# Mutating a minibinder against a Clostridium pasteurianum DUF1653 protein

The target was a DUF1653 domain-containing protein from Clostridium pasteurianum: MYRYYRHFKGNWYVVRSIGRDTDTIKSKVAYQTLYSNTEKNIKEGDEFYRDYDEFIVETDKEKYPNAEQKYRFMNVEELKKQLGEERVKEMVNNELFGGR

The starting design was a 91-residue minibinder: QEDLTYKSEDAELVAEILKEVGKEFGLTDKQLSDDLKDGKGEEELMAKNPTVKNQAAIIKEILEDNGIKVSKKEIEKVVKRVVKEYNKKNQ

A model of the two together, with the target as the first chain:
Amino acid sequence: MYRYYRHFKGNWYVVRSIGRDTDTIKSKVAYQTLYSNTEKNIKEGDEFYRDYDEFIVETDKEKYPNAEQKYRFMNVEELKKQLGEERVKEMVNNELFGGR
Amino acid sequence: QEDLTYKSEDAELVAEILKEVGKEFGLTDKQLSDDLKDGKGEEELMAKNPTVKNQAAIIKEILEDNGIKVSKKEIEKVVKRVVKEYNKKNQ
Repeated sequence: MYRYYRHFKGNWYVVRSIGRDTDTIKSKVAYQTLYSNTEKNIKEGDEFYRDYDEFIVETDKEKYPNAEQKYRFMNVEELKKQLGEERVKEMVNNELFGGR
Repeated sequence: QEDLTYKSEDAELVAEILKEVGKEFGLTDKQLSDDLKDGKGEEELMAKNPTVKNQAAIIKEILEDNGIKVSKKEIEKVVKRVVKEYNKKNQ
């Protein structure tokens, strides 16, 4: 699904909308968590907004050398192109549906 | 209990917490700016119903990402202090 995005630390989100402009101007990404974390008081479905140009930036590989994905947030189809379908299936099973 | 309460419009409080955390534990302004651009820390700090404990957990990860190991309890002390001072000034 093009709406499913993975943060490079293994947290998943659904993007509700992306402002797509014809002039490459700043717009907002509205997205929601697909994870919970009781210690951090994060509940699945918590909603956030971010400038689009900050949402699409590359992962800082100097700070996070073990990060697998090129961009900080990547949709599932782009992840499959970079990492292969089997690796992404493992990620989905372990991080999005796992821990059940 | 020792829970912080703030409204989502209190982005100034979150900024003040990060500023004081940086001073106390040795994060530079650049490191803080970079972690905010990473997005995960900023999102989690702006979550609904923040508490001293949940904010400290998020800040602990930010510090660890920058090679700084500090106990959650030490972070809680700084967060609690900043919130109390902020609330006094803004009533």

All structures and changes in binding described here were computed, not measured.

The site combined aromatic and basic surfaces. The target's strands presented H7, Y13, Y31, F48 and R50, while its loops supplied K9, Y35, K63, Y64 and R72. A short target helix carried E39 and K40, followed by N41 and I42 in a loop. The binder faced this surface mainly with its loop from D35 to G39 and with helices 3 and 4.

## Variant 1: E43I

With E43I, the binder was predicted to hold the target more loosely than the starting design did. In helix 3, binder E43 had hydrogen bonded to target Y13 and Y31 and rested against both rings and target F48. The isoleucine variant could not be placed reliably on the target.

An aromatic patch can look like a good home for a hydrophobic residue, but tyrosines also carry hydroxyl groups. Isoleucine cannot hydrogen bond to them, which probably contributed to the loss. The starting design remained the running best.

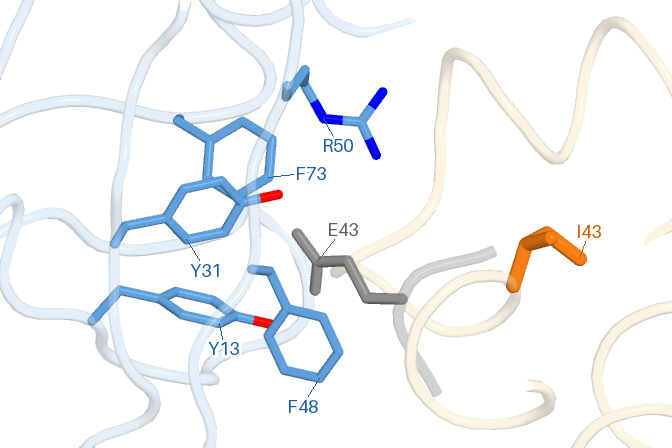
E43I beside target Y13, Y31, F48, R50 and F73, with the old side chain in gray, the new one in orange and target residues in blue. Each close-up shows one of several predicted models, with close polar atoms joined by dashes; a bond that most other predictions lack is treated as absent in the text.

## Variant 2: N66P

Predicted affinity came out about flat for N66P. Binder N66, in helix 4, had hydrogen bonded to target K63, whereas proline made no lasting contact.

Elsewhere, binder D38 settled against target Y64, and binder N54 gained a hydrogen bond to the backbone of target E39. The links from binder E43, N49 and E61 to target Y13, N41 and K9, respectively, dropped out. Either the gains offset the losses or the bond to K63 was worth little. The mutation was not kept.

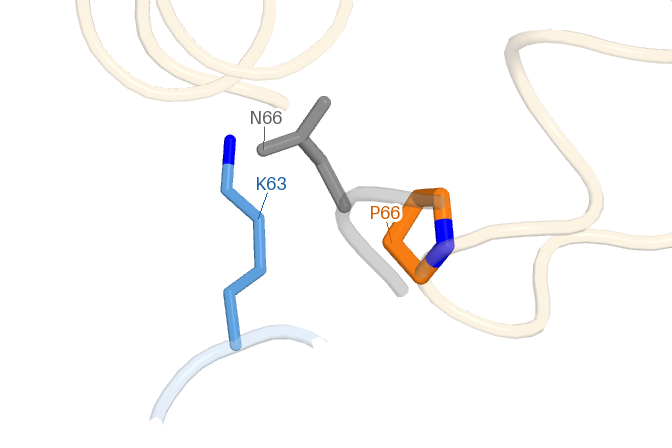
N66P shown with target K63.

## Variant 3: D65T

D65T was modelled as a far worse binder. In helix 4, binder D65 had formed a salt bridge with target K9, and had both hydrogen bonded to and leaned on target Y64. No dependable complex emerged with threonine.

Threonine has no charge to offer a lysine, and its beta branch suits helices poorly, so either effect could have contributed. D65 stayed.

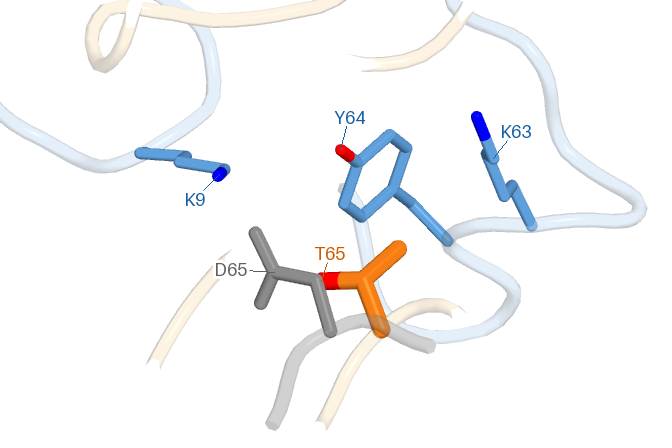
D65T shown with target K9, K63 and Y64.

## Variant 4: E61K

Given E61K, the binder was expected to bind the target much worse. Binder E61, one turn from D65 in helix 4, had made salt bridges to target K9 and K40. The variant had no convincing bound arrangement.

The likely reason was electrostatic: a positive charge between those lysines would turn attraction into repulsion. The running best was unchanged.

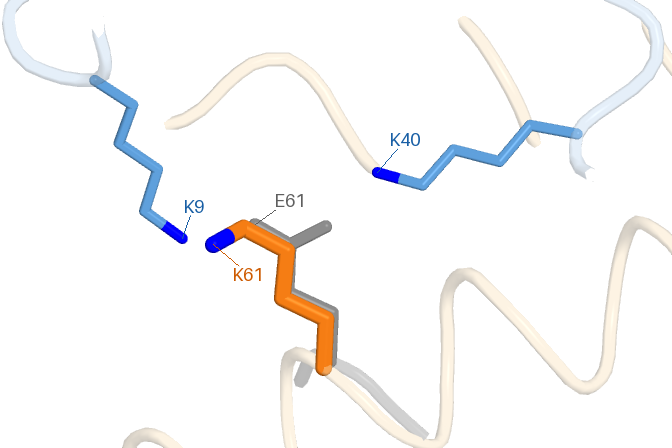
E61K shown with target K9 and K40.

## Variant 5: E44Q

As for E44Q, predicted binding was much like that of the running best. Binder E44, in helix 3, had hydrogen bonded to target Y35, lain against target K40 and I42, and formed a salt bridge with that lysine. Glutamine held none of these consistently. Binder N54 gained a hydrogen bond to the backbone of target E39, and binder E43 lost its bond to target Y13.

A well-connected residue thus proved replaceable in the model, perhaps because binder E61 still paired with target K40. The mutation was not carried forward.

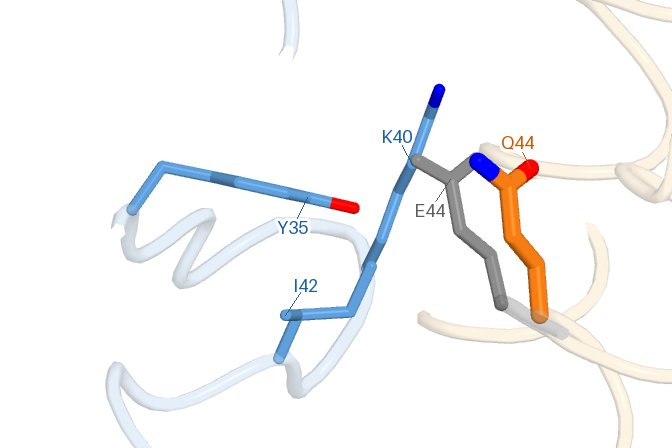
E44Q shown with target Y35, K40 and I42.

## Variant 6: A57W

Computed affinity went sharply down with A57W. Binder A57, in helix 4, had sat against target E39, and the tryptophan variant could not be docked with confidence.

An alanine that already touches the target may mark a place where the chains come very close, and the indole probably had no room. Alanine was retained.

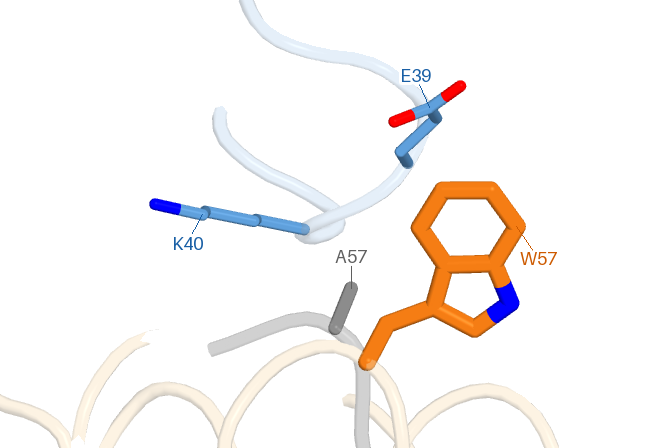
A57W shown with target E39 and K40.

## Variant 7: I58V

I58V was predicted to be a better binder. Binder I58, in helix 4, had rested on target K40, and valine kept that contact with one carbon fewer. Binder N54 gained a hydrogen bond to the backbone of target E39, while binder D38 lost its backbone bond to target H7 and binder E43 lost its bond to target Y13.

The smaller side chain may have let helix 4 settle more comfortably. However, the same N54 bond had appeared in both neutral variants, so the contacts did not fully explain the gain. I58V was carried forward as the new running best.

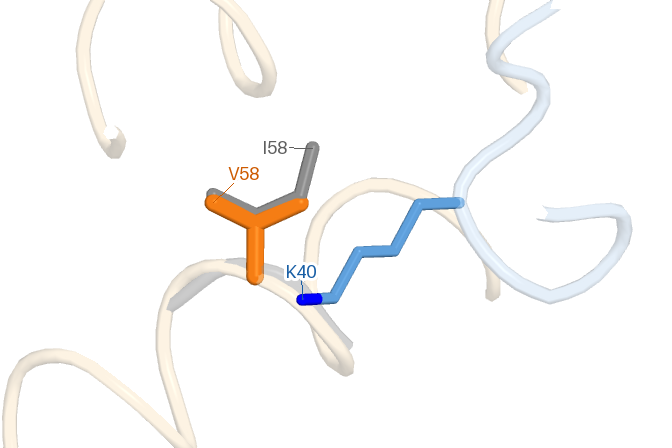
I58V shown with target K40.

## Variant 8: E42D

Once E42D was added to the I58V design, it was expected to bind far worse. Binder E42, in helix 3, had only grazed target R50, yet aspartate left the complex without a trustworthy model.

So light a contact hardly explained the drop. Aspartate keeps the charge, but its shorter reach and lower helix propensity may have mattered. E42 stayed.

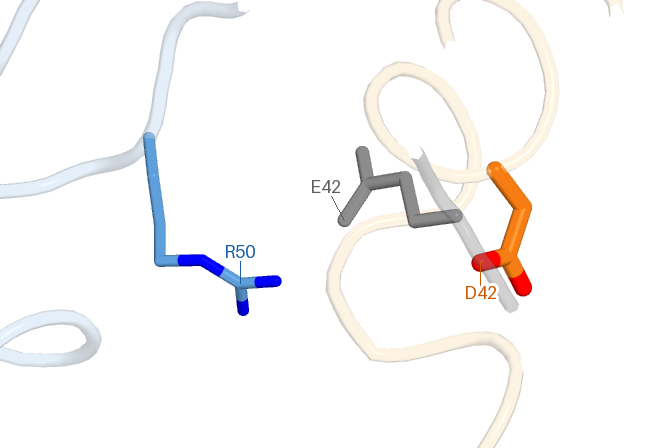
E42D shown with target R50.

## Variant 9: L45V

On this binder, L45V gave a much looser predicted hold on the target. Binder L45, in helix 3, had made no persistent target contact. Valine just brushed target K40, and neighboring binder E44 lost its hydrogen bond to target Y35.

E44Q had given up that bond at no apparent cost, so it was an unlikely cause. More plausibly, leucine supported the binder's own fold in a way that a shorter, beta-branched residue could not. The mutation was dropped.

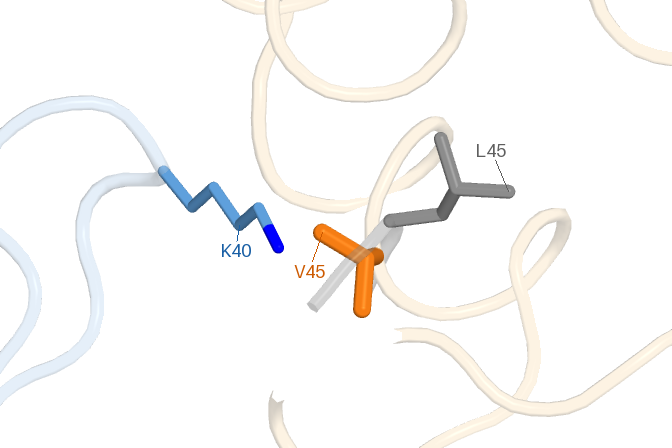
L45V shown with target K40.

## Variant 10: N54K

Modelled affinity fell steeply with N54K. In the running best, binder N54 in helix 4 had hydrogen bonded to the backbone of target E39 and nestled against target K40 and N41. The lysine variant found no well-defined binding position.

Lysine might in principle pair with target E39, but it was probably too long for this close backbone contact, and it brought positive charge toward target K40. N54 was kept.

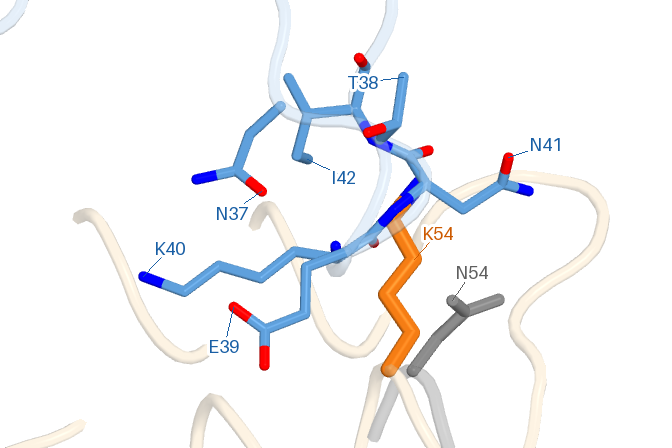
N54K shown with target N37, T38, E39, K40, N41 and I42.

## Variant 11: E43I on the I58V background

Alongside I58V, E43I was computed to be a far worse binder than the running best. Here binder E43 had hydrogen bonded to target Y31, contacted the rings of target Y31 and F48, and formed a salt bridge with target R50. Isoleucine again gave no reliable complex.

Even without its bond to target Y13, the glutamate had polar partners that a hydrocarbon presumably could not satisfy. The running best still carried only I58V.

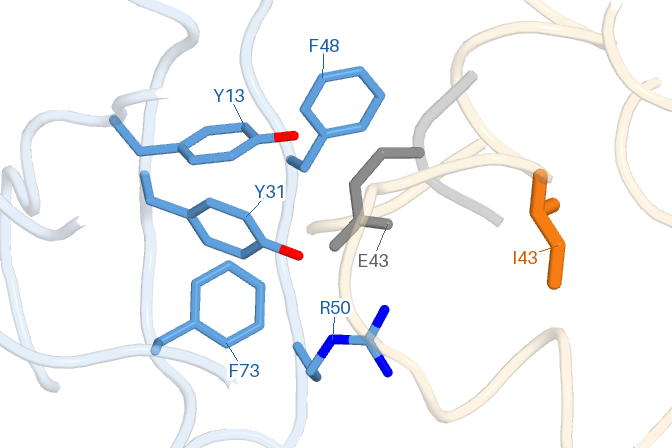
E43I shown with target Y13, Y31, F48, R50 and F73.

## Variant 12: K37F

Given K37F, the binder was expected to bind the target better. Binder K37, in the loop before helix 3, had no stable target contact in the running best. F37 made a backbone hydrogen bond to target R72, as K37 had in the starting design. Binder D35 and L36 gained backbone bonds to target K63, and binder D38 recovered its backbone bond to target H7.

The gains all involved backbone, with no target packing seen for the ring. Phenylalanine may have favored a loop shape that fitted the site, and removing a positive charge near a basic surface may also have helped. K37F joined I58V in the running best.

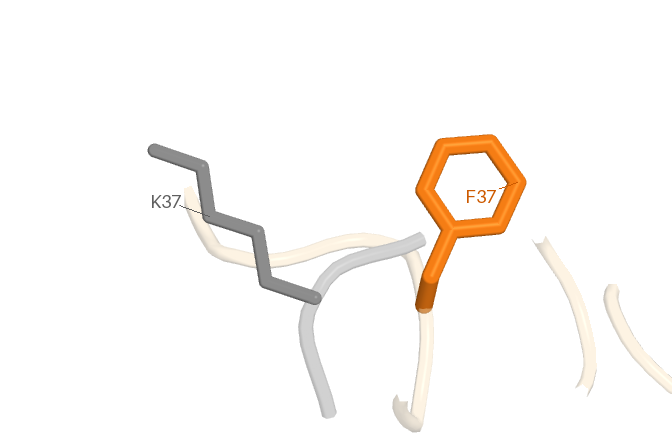
K37F in close-up, with no target residue near enough to be drawn.

## Variant 13: E43R

Turning to E43R, the binder was predicted to grip the target far more loosely. In the running best, binder E43 had hydrogen bonded to target Y13 and Y31, lain against them and target F48, and paired with target R50. With arginine, the binding mode became uncertain.

Arginine can stack on aromatic rings, but here it probably crowded the pocket and repelled target R50. Together with the isoleucine results, this suggested a need for the carboxylate itself. E43 stayed.

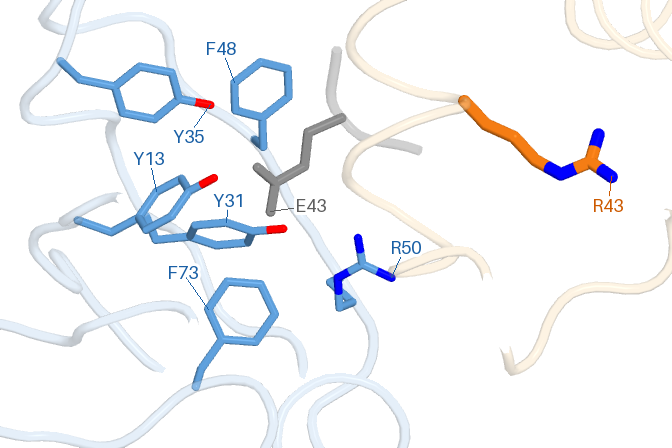
E43R shown with target Y13, Y31, Y35, F48, R50 and F73.

## Variant 14: G39M

Predicted affinity dropped a long way with G39M. Binder G39, in the loop, had made a backbone hydrogen bond to target R50. Methionine only skimmed target R50 and R72, and binder F37 lost its backbone bond to target R72.

Glycine allows close approaches and backbone angles that other residues resist, so adding a side chain likely displaced the loop. The mutation was set aside.

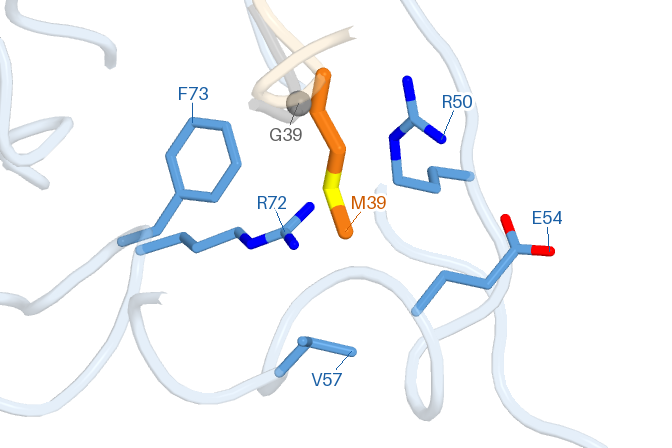
G39M shown with target R50, E54, V57, R72 and F73.

## Variant 15: Q31M

Q31M was modelled as a much poorer binder. Binder Q31, in helix 2, had no sustained contact with the target, yet the methionine variant yielded no credible bound structure.

The contacts did not explain this result, though an effect on the binder's fold or the following loop was possible. Q31 was retained.

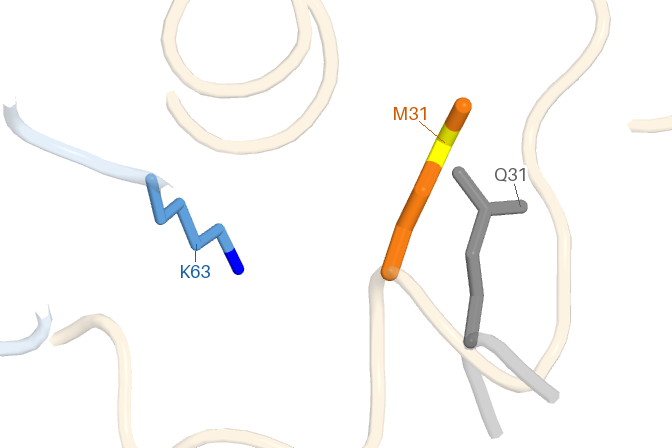
Q31M shown with target K63.

## Variant 16: L36Y

With L36Y in place, the binder was expected to bind far worse. Binder L36, in the loop, had made a backbone hydrogen bond to target K63, and the tyrosine variant could not be positioned with any certainty.

Tyrosine has the same backbone groups as leucine, so the harm was probably indirect, perhaps from a bulkier ring reshaping the loop. The running best was unchanged.

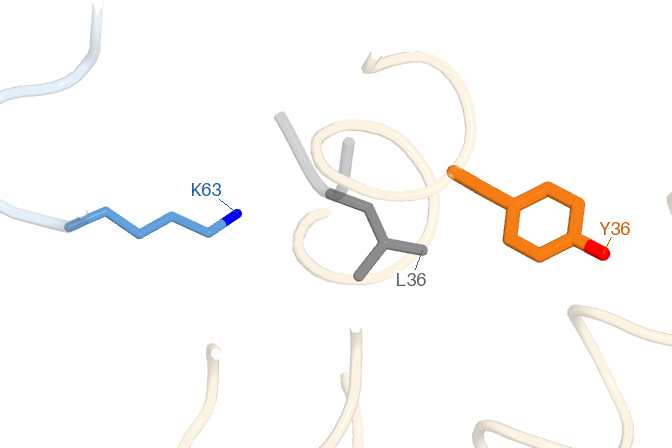
L36Y shown with target K63.

## The final design and what the target wanted

The best design overall carried K37F and I58V: QEDLTYKSEDAELVAEILKEVGKEFGLTDKQLSDDLFDGKGEEELMAKNPTVKNQAAVIKEILEDNGIKVSKKEIEKVVKRVVKEYNKKNQ

It was predicted to bind far better than the starting design, and its interface was modelled with confidence.

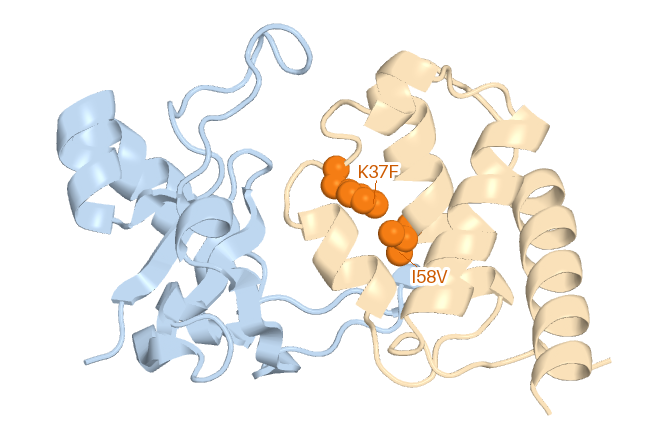
The whole final complex, with the target in pale blue, the binder in pale orange and the side chains changed by K37F and I58V as orange spheres.

The predictions favored acidic binder residues facing the target's basic ones: E43 at target Y13, Y31 and R50, E61 between target K9 and K40, and D65 at target K9 and Y64. Glutamate was also preferred to aspartate at binder position 42, which paired with target R50 in the final model. Binder E44 and N66 were more forgiving, each tolerating the one replacement tried.

Against the target's E39 to N41 stretch, the models favored compact binder side chains: asparagine at 54, alanine at 57 and valine at 58. The binder loop engaged target H7, R50, K63 and R72 largely through backbone hydrogen bonds, and did best with leucine at 36, phenylalanine at 37 and glycine at 39.

The predictions argued against positive charge at binder positions 43, 54 and 61, a hydrophobic replacement at 43, threonine at 65, and added bulk at 36, 39 or 57. They also favored keeping binder Q31 and L45, where mutation was costly even though neither residue held a lasting contact with the target.